# Reading a Mixed Surface: A Minibinder Against an MPN Domain-Containing Protein

Some protein surfaces are hard to match because they ask for two things at once. The site here, on an MPN domain-containing protein from Bacteroidota, has greasy strand residues (isoleucine, leucine, valine) set among charged ones, mostly lysine and arginine with a few acids. An oily binder wastes the charges, and a highly charged one wastes the grease. Which positions should do which job?

The target, possibly one domain of a longer protein: MSNWNFEIIEFIEEFKIILLNRAHRVLGIVPISVGGTAGTICDPKVIYVTALKCNAASIVLVHNHPSGNLRPSQADIELTKKLKAAGQFLDLPVLDHIILTRDSYFSFADEGYL

The starting minibinder, 73 residues long: SARIITFELRKTPGGFILVQRDDDGTERILARSNDAIPLFDLFQEKIEEEQRKEAESADPGHEVNARISFRKQ

Here is the predicted structure of the unmutated complex.
Amino acid sequence: MSNWNFEIIEFIEEFKIILLNRAHRVLGIVPISVGGTAGTICDPKVIYVTALKCNAASIVLVHNHPSGNLRPSQADIELTKKLKAAGQFLDLPVLDHIILTRDSYFSFADEGYL
Amino acid sequence: SARIITFELRKTPGGFILVQRDDDGTERILARSNDAIPLFDLFQEKIEEEQRKEAESADPGHEVNARISFRKQ
């Protein structure tokens, strides 16, 4: 049987990036987080080193909010702004940033944050 | 000529679905869940599986596409 109880959720916040080529085909989905159960550290240098080494043409950010809060934190907003700016200079645009919760999602692009 | 297999995550009124679309336009729902996180994990697993098959194939024209679309139905 599953070790998980749907009524009690203990999730770690994890960041992943989806690396895309020019045809928007997936080159890879890579974990970027360096944190543990207390939080996730997301370094723009690590993100773009990874993307450049894979010859990605664009990226999509994905992370989860264990709390179930769909609203991006101020830290999420600031990170996304930094990555968007870096991507513009590197010709490696951030196409979206997706926040996942247990039963829903938030898209930065759909909500006008990109 | 490459065969293209597309995987897509969709938000529906009843939750989330993972869809596979073949190069002839046929769509199949691979899984449904009220929880997006297991479906994203399955989405990743499907992409990696097909990429592995492509690497092992004697026919190098096999291509895998993936899309994320959280459009409401």

Everything below, structures and outcomes alike, is computed, and nothing has been measured in a lab. "Superior" and "inferior" therefore describe predicted binding only. Each step tries one or more mutations on the best design so far, and a change is kept only if it is superior. For the starting design, the model does not settle on a way of docking, so its contacts cannot be read.

## 1. Gln44Trp

Q: Gln44 sits on the binder's helix 1, with no readable contact yet. Does a large aromatic side chain serve better here than a polar, uncharged one?

A: The mutant is inferior by the score, so Gln44 stays. The docking remains unsettled, and the contacts cannot explain the result. One possibility is that tryptophan gives up the polar group that glutamine offers.

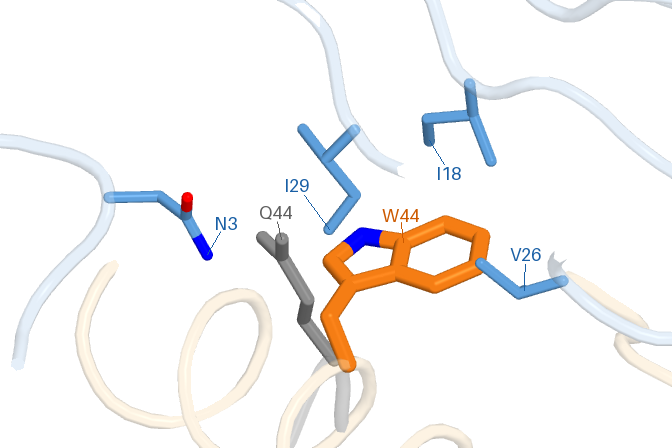
Gln44Trp, with the old side chain in gray, the new one in orange and target residues Asn3, Ile18, Val26 and Ile29 in blue; the old binder is laid onto the new pose. Only one of the repeated predictions is pictured each time, with dashes for its possible hydrogen bonds; the description keeps to bonds found in a majority of the models.

## 2. Phe70Trp + Arg71Met

Q: Phe70 lies on strand 4 of the binder, and Arg71 follows in a loop. Neither has a readable contact. What happens when the first becomes a larger aromatic and the second trades its positive charge for a greasy chain?

A: By the score, this pair is inferior to the best design so far, and both mutations are dropped. No dependable contacts appear. Since the two changes arrive together, neither can be singled out.

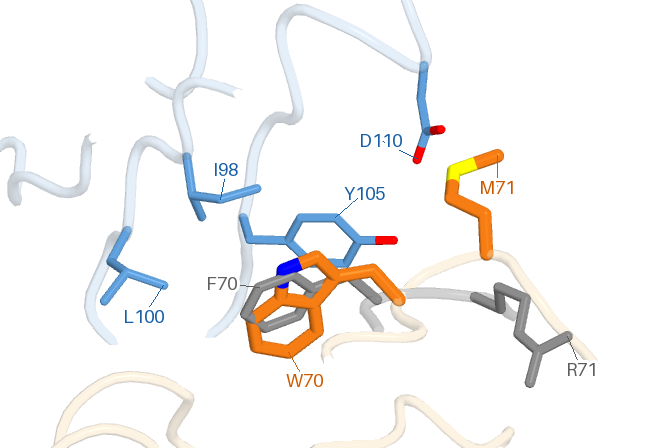
Phe70Trp + Arg71Met, drawn with target residues Ile98, Leu100, Tyr105 and Asp110.

## 3. Phe43Glu

Q: Phe43 is next to Gln44 on helix 1, and its contacts are also unreadable. Can an acid take the place of this greasy ring?

A: It scores as inferior, and Phe43 is retained. The docking is still unsettled. Perhaps a negative charge is a poor substitute for a greasy ring at this position, whether the ring serves the target or the binder's own fold.

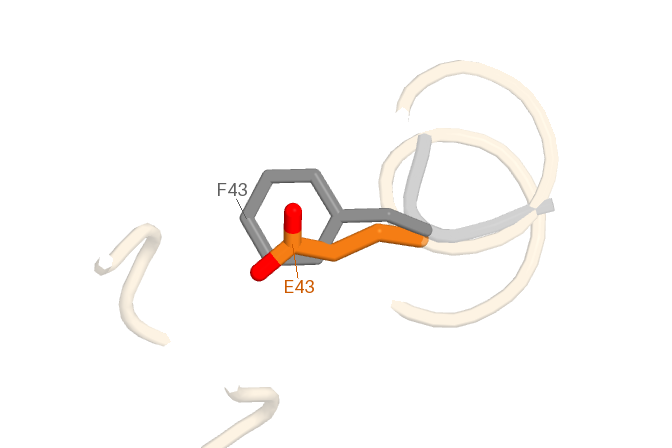
Phe43Glu, with the old binder laid onto the new pose and no target residue close enough to be drawn.

## 4. Ala66Trp

Q: Ala66 is a small residue on strand 4, again without a readable contact. Does filling the position with tryptophan help?

A: The score puts the mutant as inferior, so Ala66 remains. The model still finds no firm docking, and the contacts offer no explanation.

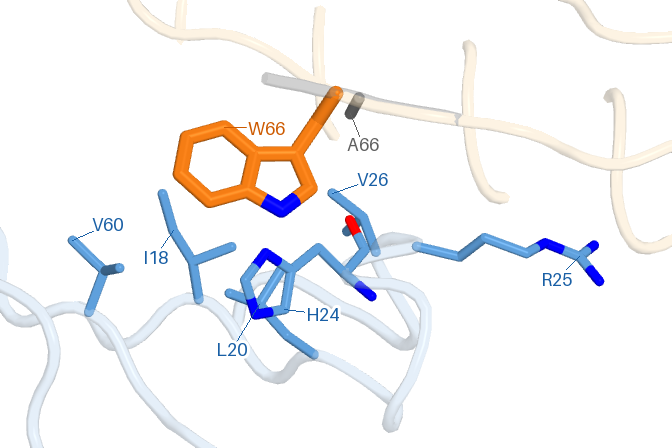
Ala66Trp, drawn with target residues Ile18, Leu20, His24, Arg25, Val26 and Val60.

## 5. Ile68Tyr

Q: Two residues along strand 4 is Ile68, whose contacts are equally unclear. Would a tyrosine, larger and partly polar, be an improvement?

A: Tyrosine is inferior here by the score, and Ile68 is kept. With no reliable docking to inspect, the reason stays open, though the extra bulk or the added polar group may be unwelcome.

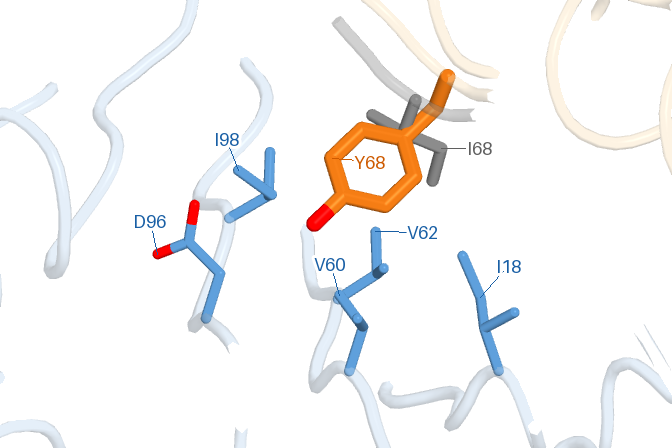
Ile68Tyr, drawn with target residues Ile18, Val60, Val62, Asp96 and Ile98.

## 6. Phe16Trp + Ala66Tyr

Q: Phe16 is on strand 2 and Ala66 on strand 4, both without readable contacts. What does a larger aromatic at each position do?

A: The double mutant is superior by the score and becomes the best design so far, carrying both mutations forward. The model now settles on a docking. Trp16 lies against the target's Arg102, Ser104 and Tyr105, and its side chain hydrogen-bonds to the backbone of Arg102. Tyr66 pairs with the target's Val26, backbone to backbone. Trp16's broad, partly polar ring probably suits this mixed patch, but the step does not divide the credit between the two mutations.

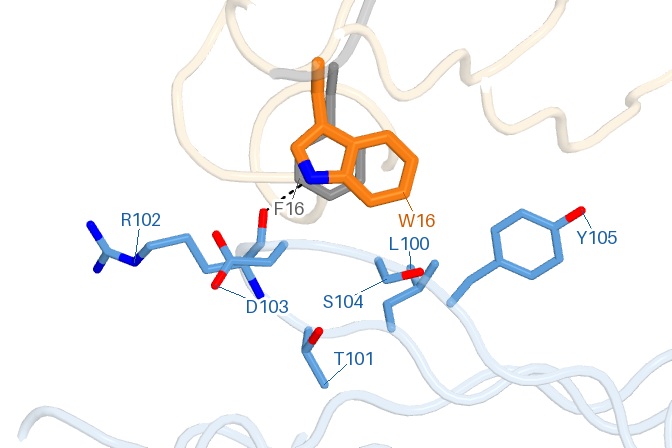
Phe16Trp + Ala66Tyr, seen at position 16 with target residues Leu100, Thr101, Arg102, Asp103, Ser104 and Tyr105; the old binder is laid onto the new pose.

## 7. Trp16Glu + Asn65Gln

Q: Trp16 makes the contacts just described, while Asn65, on strand 4, rests against the target's Arg25. What if Trp16 becomes an acid and Asn65 gains a little length?

A: By the score this is far inferior, and both residues revert. The settled docking disappears, taking the contacts with it. Glutamate lacks tryptophan's aromatic surface, which likely matters, but Asn65Gln may share the blame.

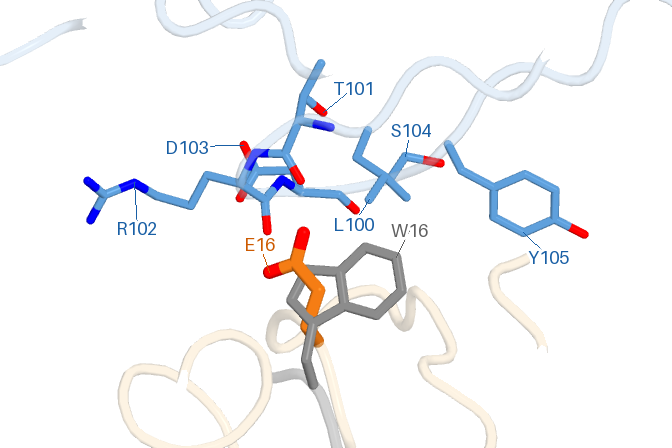
Trp16Glu + Asn65Gln, seen at position 16 with target residues Leu100, Thr101, Arg102, Asp103, Ser104 and Tyr105; the variant is laid onto the earlier design's pose.

## 8. Tyr66Trp

Q: Tyr66 holds the target's Val26 through backbone pairing. Does the choice of aromatic side chain matter?

A: The two are about equal by the score, so Tyr66 stays. Trp66 keeps the backbone pairing. Elsewhere, the binder's Glu54 and Glu63 gain salt bridges with the target's Arg25, and Arg67 no longer crowds that same positive charge, but Phe40 loses its contact with the target's Lys16. Tryptophan at 66 is inferior in step 4, beside Phe16, yet holds level here beside Trp16, which suggests that Trp16 accounts for a good part of the gain in step 6.

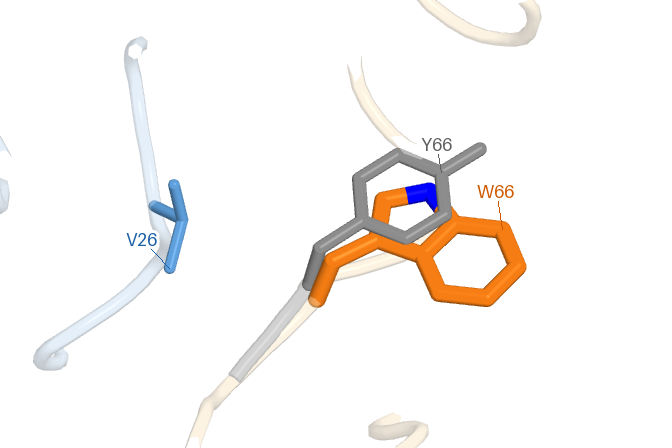
Tyr66Trp, drawn with target residue Val26.

## 9. Gln44Glu

Q: With a settled docking, Gln44 can be read. Its side chain hydrogen-bonds to the target's Lys16 and to the backbone of Ile29, and it also rests against Ile29. Would a negative charge near Lys16 do more?

A: The score calls it roughly a tie, and Gln44 is kept. Glu44 still touches Ile29, but both hydrogen bonds vanish and no salt bridge to Lys16 replaces them. Opposite charges in the same neighborhood evidently do not guarantee a contact.

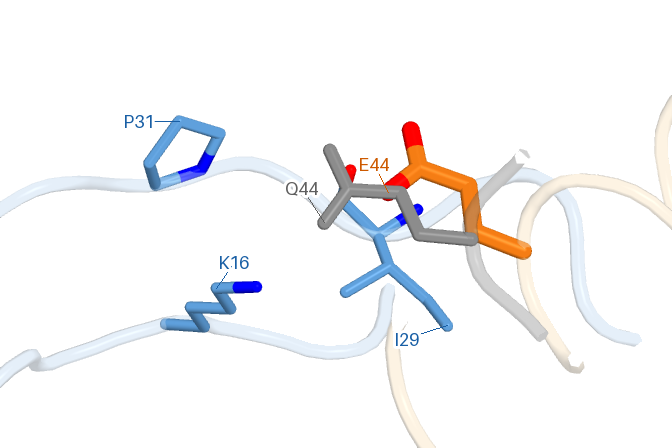
Gln44Glu, drawn with target residues Lys16, Ile29 and Pro31.

## 10. Gln44Val

Q: Gln44 still has its two hydrogen bonds and its contact with Ile29. Can a purely greasy side chain manage on the Ile29 contact alone?

A: Valine is inferior by the score and is not adopted. The model loses its firm docking, so no new contacts can be trusted. Valine's side chain cannot hydrogen-bond, which may be the cost.

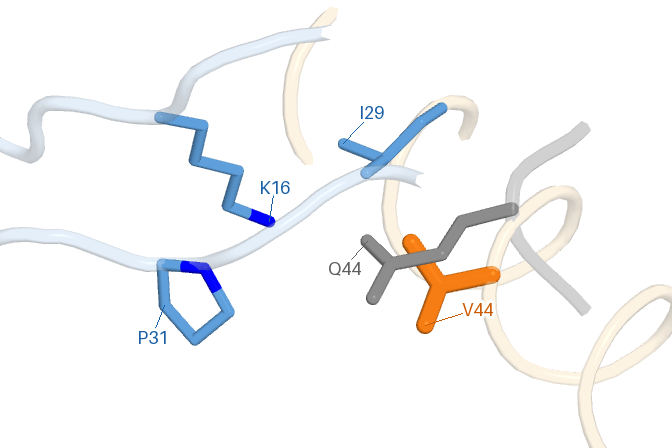
Gln44Val, drawn with target residues Lys16, Ile29 and Pro31.

## 11. Tyr66Asp

Q: Tyr66's listed contact is its backbone pairing with the target's Val26. Does that leave the side chain free to become a short acid?

A: Aspartate proves inferior by the score, and Tyr66 remains. The docking becomes unsettled and the pairing can no longer be seen. Tyrosine and tryptophan both hold up here, so a large aromatic probably contributes something that a small charged group cannot.

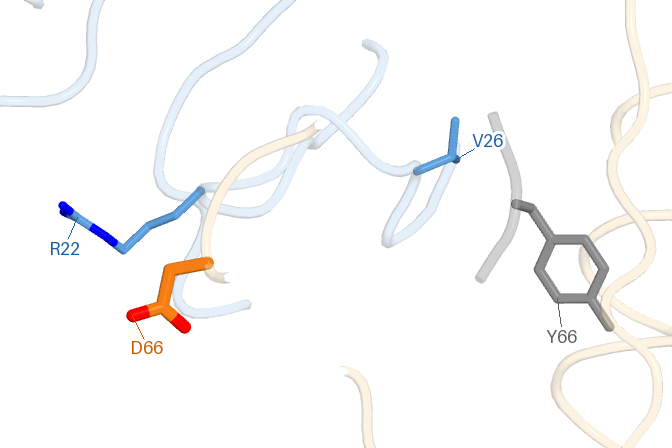
Tyr66Asp, drawn with target residues Arg22 and Val26; the variant is laid onto the earlier design's pose.

## 12. Ala36Gly

Q: Ala36, at the start of helix 1, touches the target's Leu100. What happens when its small side chain is removed altogether?

A: The mutant is far superior by the score, and Gly36 joins the best design so far. Gly36 now pairs backbone to backbone with the target's Arg102. Ile37 gains contact with the target's Thr101, and Ile47 with Val26. In exchange, Trp16 no longer lies against Arg102, and Phe70 leaves Leu100. A likely reason is that glycine, having no side chain, lets the two backbones come close.

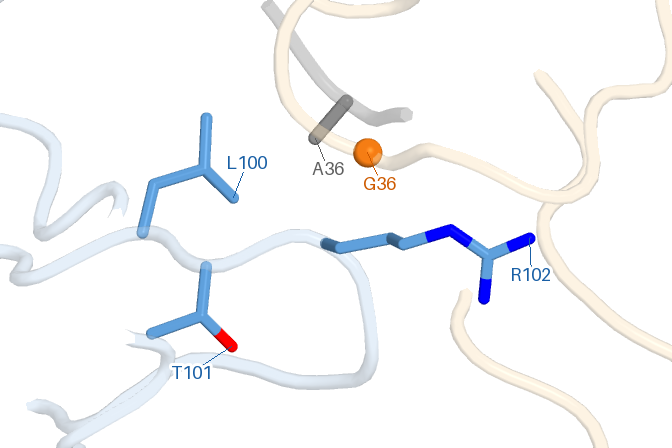
Ala36Gly, drawn with target residues Leu100, Thr101 and Arg102.

## 13. Phe70Arg

Q: Phe70 rests against the target's Ile98 and Tyr105, and its backbone hydrogen-bonds to Tyr105. Can a long, positively charged side chain replace the ring?

A: Arginine is superior by the score, and Arg70 is carried forward. Its side chain hydrogen-bonds to the backbone of Tyr105 and still lies against that residue, though Ile98 is given up. Nearby, the backbone pairing with the target's Val26 passes from Tyr66 to Val64, Tyr66 reaches Ile18, and Glu63 meets Arg25. Phe43 loses Ile29, and Ile68 loses Ile18. Arginine can probably do what phenylalanine's side chain cannot: touch an aromatic and hydrogen-bond as well.

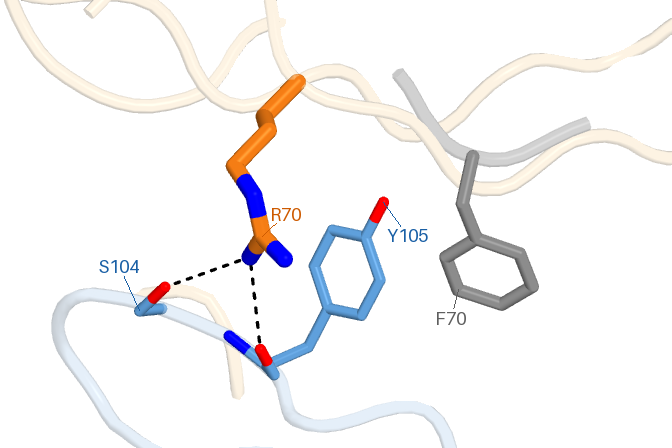
Phe70Arg, drawn with target residues Ser104 and Tyr105; the old binder is laid onto the new pose.

## 14. Gln44Glu

Q: Gln44 retains its hydrogen bonds to Lys16 and to the backbone of Ile29, along with its contact with Ile29. The design around it has changed since step 9. How does glutamate fare now?

A: This time it is far inferior by the score, and Gln44 stays. The settled docking is lost. The same mutation costs little in step 9, so its effect depends on the surrounding design, and the contacts do not show why.

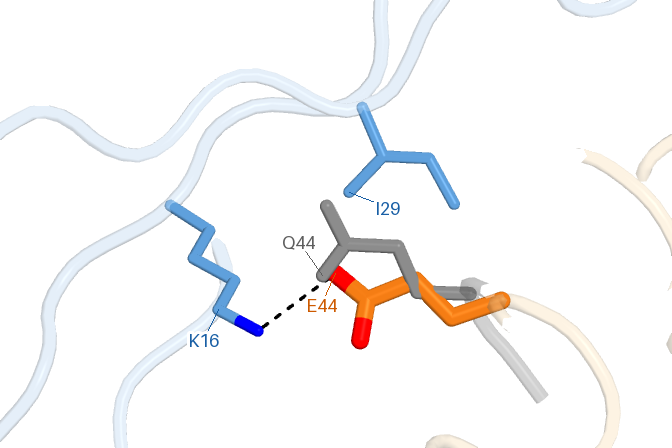
Gln44Glu in the newer design, drawn with target residues Lys16 and Ile29.

## 15. Gln44Val

Q: The same three contacts are at stake when Gln44 becomes valine in this newer design. Is grease against Ile29 enough here?

A: Valine is far inferior by the score, and Gln44 is kept. Val44 does still touch Ile29, but both hydrogen bonds are gone and the whole binder shifts. Phe40 gains Ile18, and Gln51 moves to Arg25 and gives up its hydrogen bond to the backbone of Leu27. Ile4 loses Arg25, and Trp16 loses Leu100. The missing hydrogen bonds are a plausible cause, since the greasy contact survives without them.

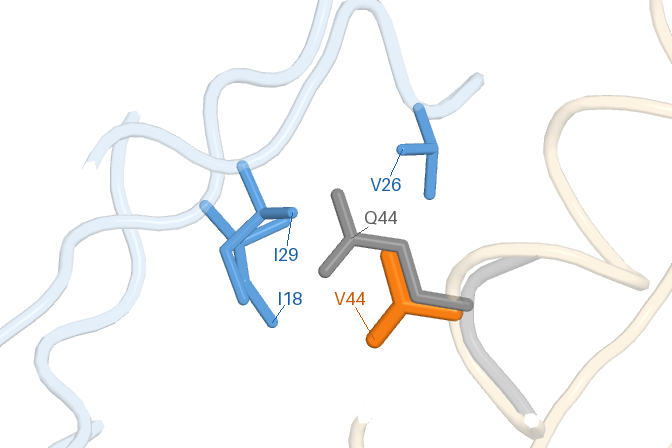
Gln44Val in the newer design, drawn with target residues Ile18, Val26 and Ile29; the old binder is laid onto the new pose.

## 16. Glu54Asp

Q: Glu54, on helix 1, has no steady contact with the target. Does shortening it while keeping its negative charge change anything?

A: The shorter acid is superior by the score, and Asp54 is adopted. It has no steady contact either, and the one listed change is a loss: Gln51's hydrogen bond to the backbone of Leu27. The contacts do not explain this gain.

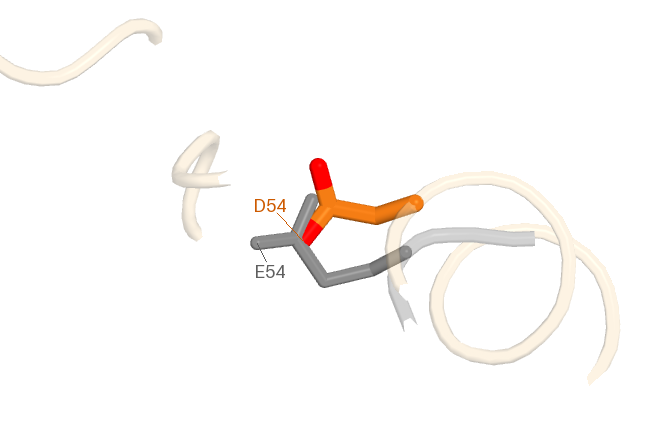
Glu54Asp, with no target residue close enough to be drawn.

## The final design

The overall best is the design from step 16. It carries Phe16Trp, Ala36Gly, Glu54Asp, Ala66Tyr and Phe70Arg, is far superior to the start by the score, and has a confidently predicted interface.

The final sequence: SARIITFELRKTPGGWILVQRDDDGTERILARSNDGIPLFDLFQEKIEEEQRKDAESADPGHEVNYRISRRKQ

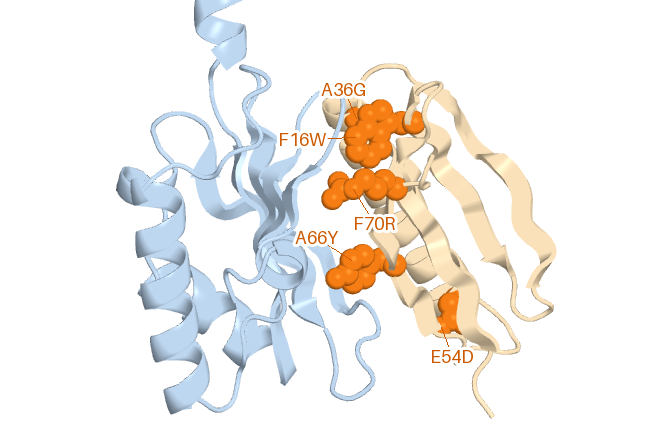
The whole final complex, with the target in pale blue, the binder in pale orange and the side chains that differ from the start as orange spheres.

## What this target wants from a binder

Around the target's Arg102 and Tyr105, the predictions favor a broad aromatic at position 16, glycine at 36 and arginine at 70. Swapping Trp16 for an acid goes badly, though only in company with Asn65Gln. Tryptophan at 70 also does poorly, but it is tried only alongside Arg71Met.

Near Lys16 and Ile29, they favor glutamine at 44, which is polar, uncharged and able to hydrogen-bond. Tryptophan and valine are inferior whenever they are tried, while glutamate ranges from a tie to far inferior.

Along strand 4, they favor a large aromatic at 66, where Tyr66 ends up against the target's Ile18, Leu20 and Val26. Aspartate is one to avoid there. Ile68, which meets Ile98 and Tyr105, looks better left greasy than changed to tyrosine, although that test predates any settled docking. The same caution applies to keeping Phe43 rather than an acid.

Acids seem best placed opposite the target's basic residues. In the final model, Asp35 forms a salt bridge with Arg102, Asp41 with Lys16 and Glu63 with Arg25, though none of these three is tested by mutation. Asp41 also sits near the target's Glu14, a reminder that acids are not welcome everywhere on this surface.

The broad lesson is to match greasy and aromatic groups to the strands, put hydrogen-bonding side chains where the target's backbone is within reach, and leave room where two backbones can pair.